The target is the PasA protein from Cellvibrio.

Target sequence: MSISNFSLVNQKLAFAKTLCVLVGEASLSSSISNSALHLRQDALLSSCAFQLSLAFHFYLREIADRSYLKNSGAISSLDELVQSLTQSDNYPSEIIELRELASQSGSWLEQLLRYTQAARQSPRKEKEQKSFPQDNLILAVDITASEEQSLSLTLEVVEFWTEAFRAMVLRQRDTSAEF

Starting minibinder sequence: MTLEELLERAEELEDAFKELEEAAVARADGGDAKRIKDAYDIGDFYLANFRIGIKFAIKRERRQ

Predicted starting complex, target first:
Amino acid sequence: MSISNFSLVNQKLAFAKTLCVLVGEASLSSSISNSALHLRQDALLSSCAFQLSLAFHFYLREIADRSYLKNSGAISSLDELVQSLTQSDNYPSEIIELRELASQSGSWLEQLLRYTQAARQSPRKEKEQKSFPQDNLILAVDITASEEQSLSLTLEVVEFWTEAFRAMVLRQRDTSAEF
Amino acid sequence: MTLEELLERAEELEDAFKELEEAAVARADGGDAKRIKDAYDIGDFYLANFRIGIKFAIKRERRQ
């Protein structure tokens, strides 16, 4: 028996919140060295963003399930979901809000999707730079590309994404469950 | 017990959980208060989705 998309969304959002709590606990301790704290925070924050990306992935499939689409497991993006719902003449209000958020510069969803996309891209090779040892070049390009294209991951930003996502899910589910 | 009666019980449980969290946080010091709030935030999300699940079940039952 497989776990429902509804339950997977809940799990991934709970993982994200748990990771935020762990970052907050580490920030309260003064016994950890600065370098160890930075590495630990980066790992926890990037892991939190990853859990949020999974939550969004499963939430799209949850909406597909709720809309009686066949093969919700084939949905892997908002555009694919919108396309399938349009073809079935079923366009729930959840999708209107998601599209607006995804296109609104600076919204929590636009930021999350932009970070997620950048985190999944192969680092771009710098055009004018060469003569690096291969290992150093790869590390330098990764750091530079991530810094230029990514949002800075701080606890404040990731908490904002987590709470906004949780609030939206609860509201959209509650509305969809009205009888 | 009907699904509608279970929904009422679930709503009462959510209200009680919130009241308990507020009372506990008011008595706890800063570190303990934060731990209680963090646990509440995780639990409250699941409890709300438990209630919503009952709402979906009511909706499905009434459609028959």

All structures and outcomes here come from computation, so "stronger" and "weaker" describe predictions and not laboratory measurements.

The first design carries A48M, and predicted binding is essentially unchanged. On the binder's second helix, A48 rests against the target's L170, and methionine reaches that same leucine without finding another partner. Elsewhere, the binder's D41 gains a salt bridge to target R166 but also comes near the like-charged E163, and the binder's N49 loses a hydrogen bond. The starting design remains the running best.

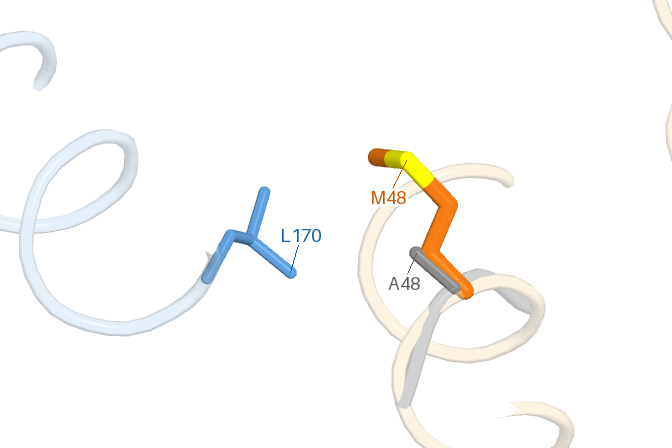
A48M beside target L170, with the old side chain in gray, the new one in orange and the target in blue. Throughout, dashed lines are the polar contacts of just the one model drawn; only those that persist from model to model count as bonds in the text.

N49K also leaves predicted binding about where it was. The binder's asparagine lies against target F6 and hydrogen-bonds to target N10 and R173. Lysine gives up both bonds, makes one to target S7, and lays its chain along F6, S7 and N10. The exchange appears to be even, and the edit is not kept.

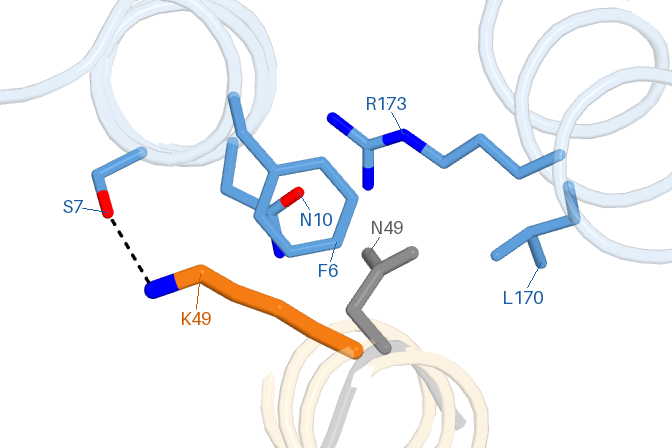
N49K with target F6, S7, N10, L170 and R173.

With D38W, the model sees no real difference in binding. The binder's aspartate touches target V21, while tryptophan covers both V21 and T18 and hydrogen-bonds to the threonine. Losses elsewhere may offset this, since binder Y46 leaves target A14 and binder N49 loses its bond to target N10. D38 stays.

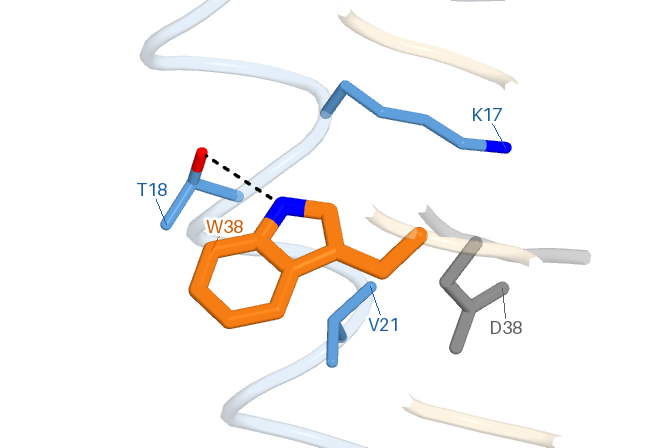
D38W near target K17, T18 and V21.

I52A makes the design far less likely to bind, by the model. The binder's isoleucine, on the second helix, packs against target R173 and D174, and with alanine no reliable complex is predicted. Charged residues have carbon-rich stems that can support a hydrophobic neighbor, and a lone methyl group is probably too short to reach them. The edit is dropped.

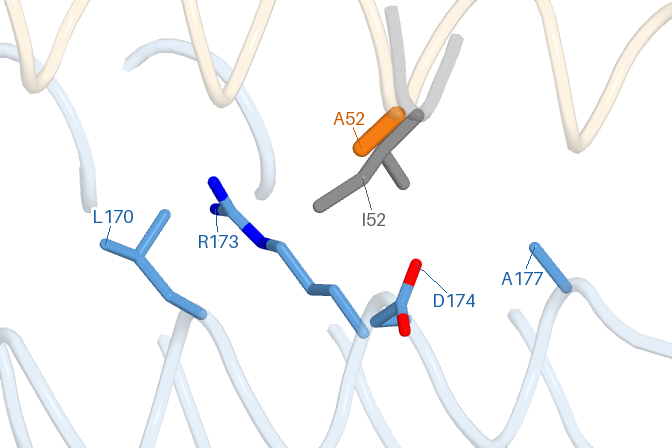
I52A among target L170, R173, D174 and A177.

D38M+K55Q is predicted to weaken binding greatly, leaving no dependable binding arrangement. Binder D38 touches target V21. Binder K55 does much more, forming a salt bridge to target D174, bonding to its backbone and lying against A177 and F179. Neutral glutamine cannot make the salt bridge, which makes it the likelier culprit, although the pair does not separate the two effects. Neither edit is kept.

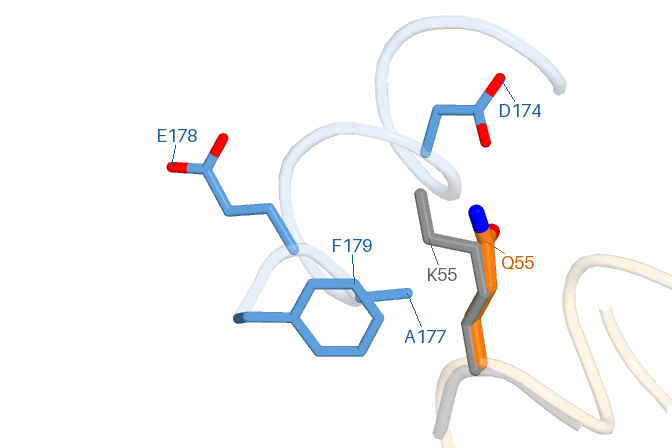
K55Q with target D174, A177, E178 and F179.

With N49V, predicted binding is stronger. Valine surrenders the binder asparagine's hydrogen bonds to target N10 and R173 and packs against target F6 and N10, while binder K59 gains a contact with target A177. Hydrogen bonds at an interface must repay the cost of shedding water, so a compact nonpolar group beside the phenylalanine may be the better bargain. Lysine touches the same residues without benefit, perhaps because it is flexible and charged. This design becomes the running best.

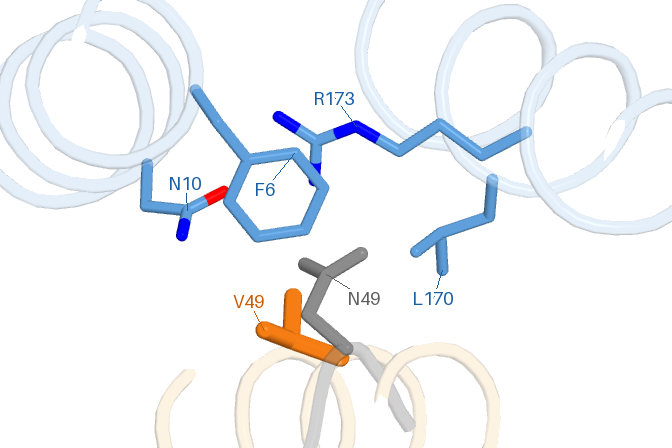
N49V with target F6, N10, L170 and R173.

F45L, added to the new running best, is predicted to weaken binding. The binder's phenylalanine spans target N10, L13, R166 and L170, joining two helical stretches far apart in sequence. Leucine keeps the last three and adds A14, but loses N10, as does the binder's neighboring Y46. A new salt bridge from binder D44 to target R166 does not make up the difference. The broad, flat ring seems to fill this site better, and F45 stays.

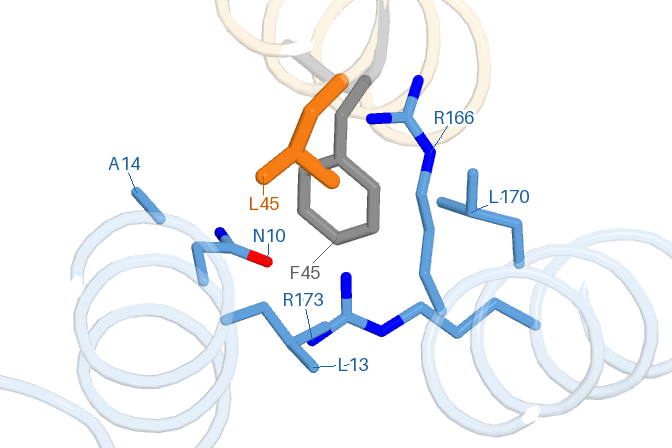
F45L surrounded by target N10, L13, A14, R166, L170 and R173.

For L7F+F56D, predicted binding is much weaker, and the model cannot place the binder with confidence. L7, on the binder's first helix, touches target F179, while binder F56 lies against target R66, S176 and A177. Aspartate might seem a partner for the arginine, but it removes a large packing surface and puts a charge in its place. A bulkier residue 7 could also crowd F179, so the blame cannot be assigned. Both edits are discarded.

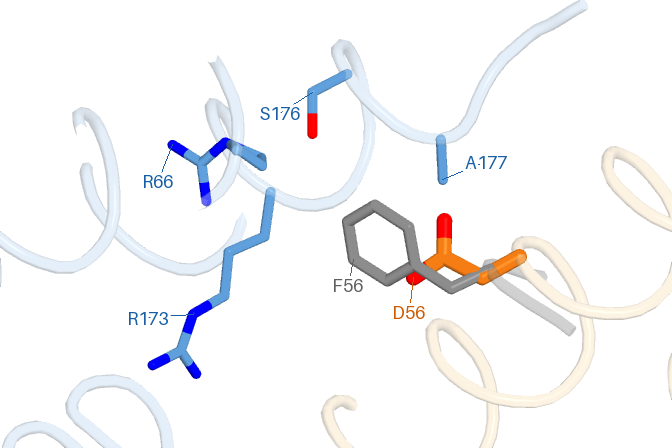
F56D facing target R66, R173, S176 and A177.

A48M+K59I is predicted to weaken binding sharply, again without a credible complex. A48M, beside target L170, was neutral in the starting design, which points toward K59I, though the background now differs. Binder K59 runs along target A177 and F179 and hydrogen-bonds to the backbone of S176. Isoleucine is shorter and has no side-chain donor to offer that backbone. The running best is unchanged.

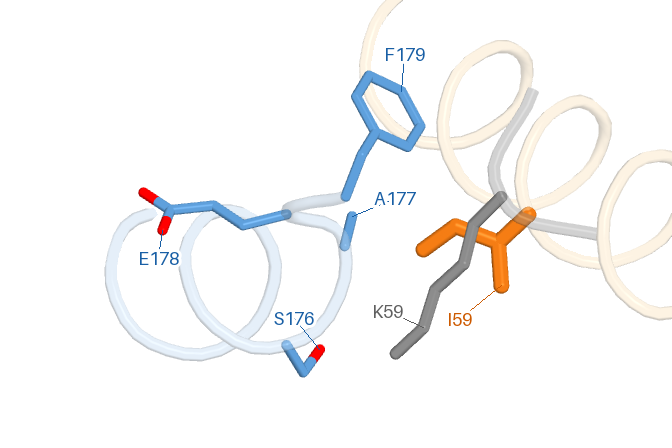
K59I next to target S176, A177, E178 and F179.

F45I leaves the design much less likely to bind, by the model. The binder ring's contacts with target N10, L13, R166 and L170 give way to no trustworthy arrangement at all. Isoleucine has the same atoms as leucine but branches closer to the backbone, which may leave it even less able to mimic the ring. Hydrophobicity alone is apparently not enough, and the edit is rejected.

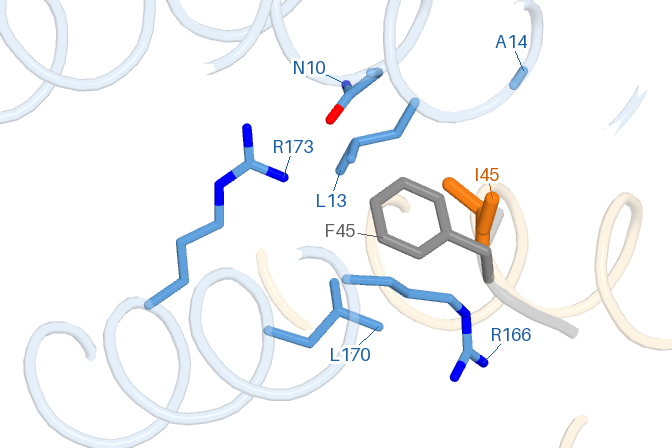
F45I with target N10, L13, A14, R166, L170 and R173.

Predicted binding is far weaker with D38R+I58L, and the binder's position becomes uncertain. In the running best, binder D38 forms a salt bridge with target K17 as well as touching V21, and binder I58 packs against target F179. Arginine would bring a positive charge toward K17, while leucine would reshape the contact with F179. The earlier tolerance of tryptophan suggests that aspartate itself is dispensable, but charge reversal is a harsher change. Either edit could be responsible, and neither is carried forward.

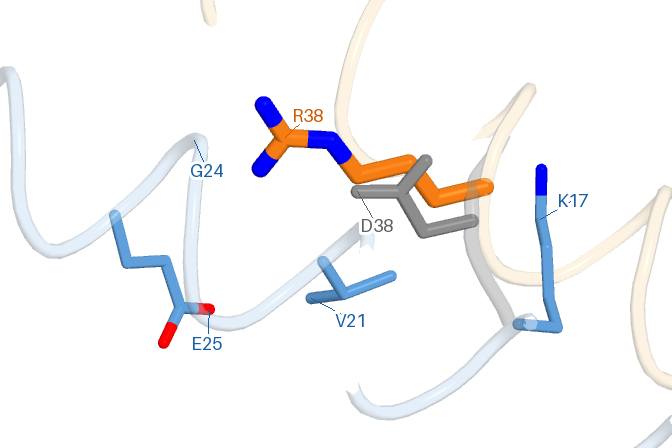
D38R near target K17, V21, G24 and E25.

E8K is predicted to strengthen binding. Position 8 lies on the binder's first helix, and neither glutamate nor lysine makes a lasting contact with the target, so the contacts do not explain the gain. An effect on overall charge or on the binder's own fold is possible. The edit joins N49V in the running best.

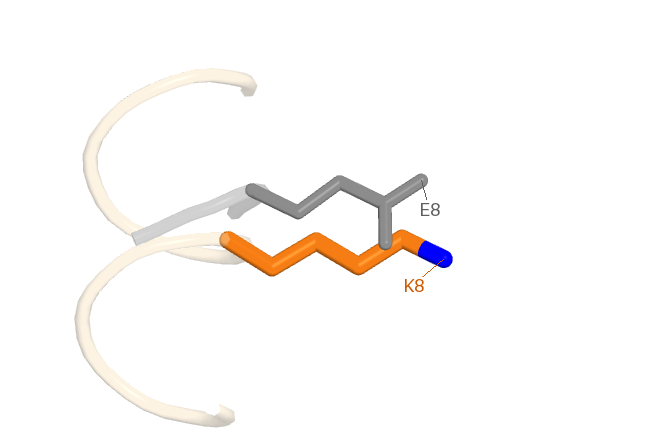
E8K, with no target residue close enough to be drawn.

Y46A+G53L makes the design more likely to bind, by the model. Binder Y46 packs against target N10 and A14 and hydrogen-bonds to the backbone of N10. Alanine gives all of this up, and binder I42 also loses touch with target K17. Two helical turns along, leucine replaces a glycine that had no steady partner and reaches target F6, alongside binder V49. Extra nonpolar cover for F6 is a plausible benefit, and both new residues favor a helix more than those they replace. Neither edit is tested alone, so they share the credit and enter the running best together.

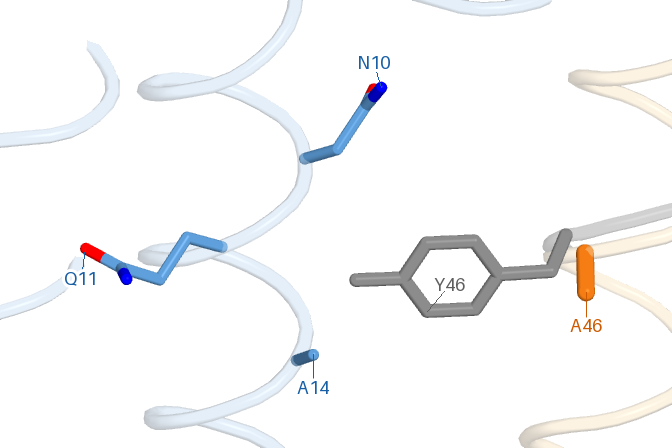
Y46A beside target N10, Q11 and A14.

With I52T, predicted binding is weaker. The binder's isoleucine now touches target L170, R173 and D174, whereas threonine holds only R173. Binder K55 also loses its bond to the backbone of target D174, and binder L7 slips off target F179. Threonine keeps the branched shape but is smaller and polar, so, like alanine, it probably underfills the site. I52 is retained.

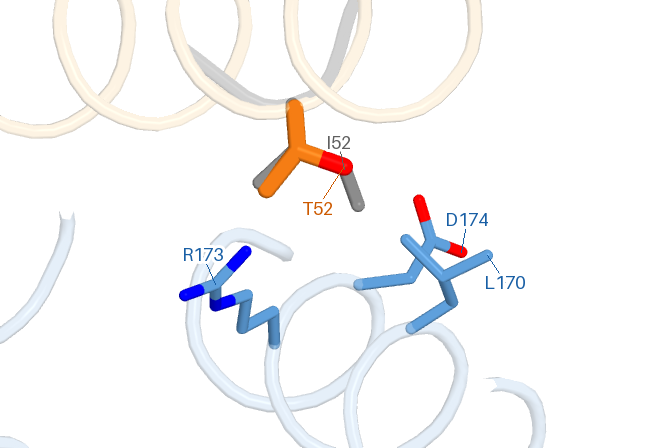
I52T against target L170, R173 and D174.

F45N is predicted to weaken binding severely, and no convincing complex emerges. Asparagine could in principle hydrogen-bond to target N10 or R166, but it is a small, polar substitute for a ring that also covers target L13 and L170. Together with leucine and isoleucine, it suggests that this binder position needs a broad nonpolar surface. The phenylalanine stays.

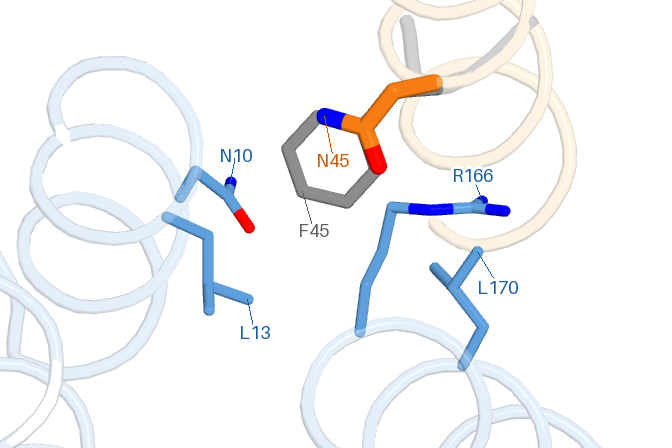
F45N among target N10, L13, R166 and L170.

K55L makes predicted binding much weaker. Leucine keeps the binder lysine's contact with target A177 but loses F179, along with the salt bridge and backbone hydrogen bond to D174. The disturbance spreads: binder F56 leaves target R66 and S176, and binder L7 leaves F179, although binder K59 gains a bond to that residue's backbone. This single edit suggests that lysine's reach and charged tip hold the region in place, consistent with the earlier pair containing K55Q. It is not kept.

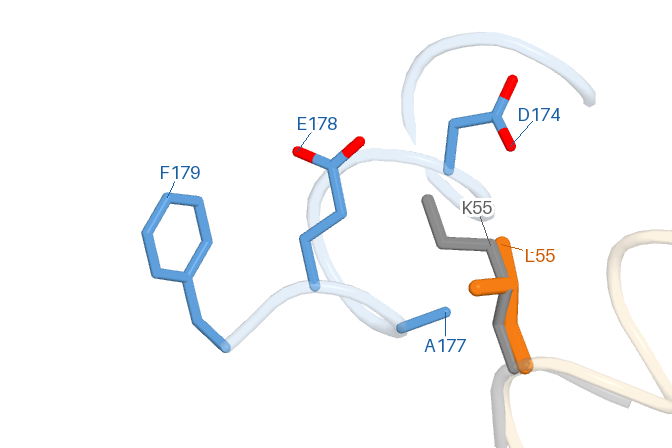
K55L with target D174, A177, E178 and F179.

With I58W+K59F, the design is far less likely to bind, by the model, which finds no well-defined placement for it. Binder I58 and K59 both pack against F179 at the end of the target chain, and K59 also touches A177 and bonds to the backbone of S176. Two aromatic rings might be expected to suit a phenylalanine, but they may crowd it, and F59 has no side-chain hydrogen-bond donor. Their separate effects are unknown, and both are dropped.

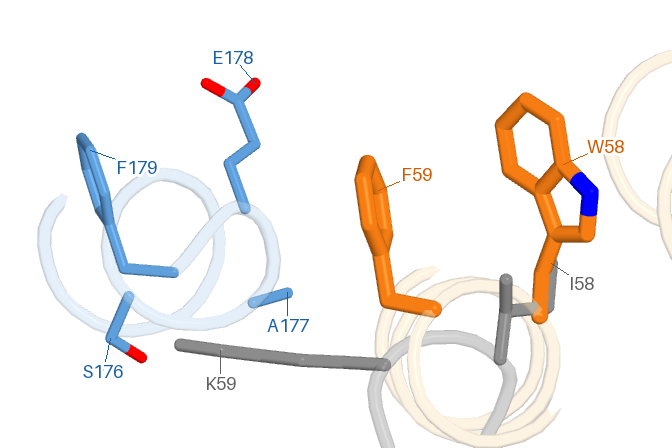
I58W+K59F near target S176, A177, E178 and F179.

I52R is predicted to weaken binding drastically, leaving no reliable complex. Arginine could conceivably pair with target D174, but binder R51 and K55 already do so. It would also place a long, charged side chain beside target R173, where isoleucine fits against that residue, L170 and D174. With alanine and threonine, this points to a site that favors a nonpolar side chain of moderate size. The edit is rejected.

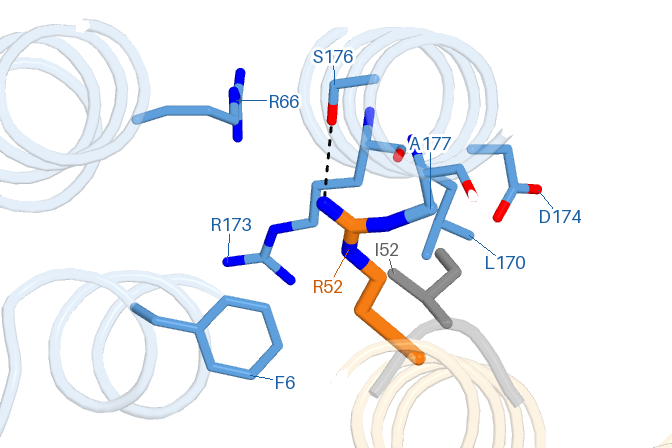
I52R with target F6, R66, L170, R173, D174, S176 and A177.

The overall best design carries E8K+Y46A+N49V+G53L. Its predicted binding is much stronger than that of the starting design, and its interface is modelled with confidence.

Final sequence: MTLEELLKRAEELEDAFKELEEAAVARADGGDAKRIKDAYDIGDFALAVFRILIKFAIKRERRQ

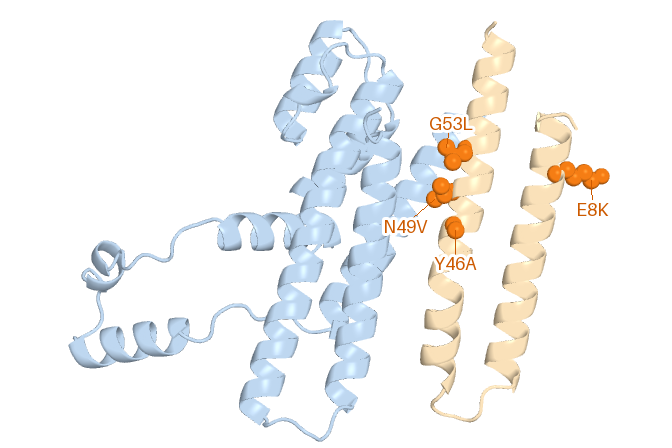
The final complex, with the target in pale blue, the binder in pale orange and the side chains that differ from the start as orange spheres.

Against PasA, the predictions favor a binder helix that combines closely fitted nonpolar residues with well-placed positive charges. Single edits identify three anchors on the binder: an aromatic ring at 45 across target N10, L13, R166 and L170; isoleucine at 52 against target L170, R173 and D174; and lysine at 55 paired with target D174. Beside target F6, they favor a compact nonpolar residue at binder position 49. Leucine at 53 with alanine at 46 is favored as a pair, and lysine at 8 is favored without any direct contact.

Binder F56, I58 and K59 meet the target's tail from S176 to F179 and seem worth preserving, though the evidence comes only from paired edits. Binder positions 38 and 48 each accept a larger residue in the starting design without a predicted gain. The predictions argue against shrinking the anchors at 45 and 52, making them polar or charged, or removing the charge at 55. They also caution against trading lysine 59, which bonds to the target's backbone, for a purely hydrophobic side chain.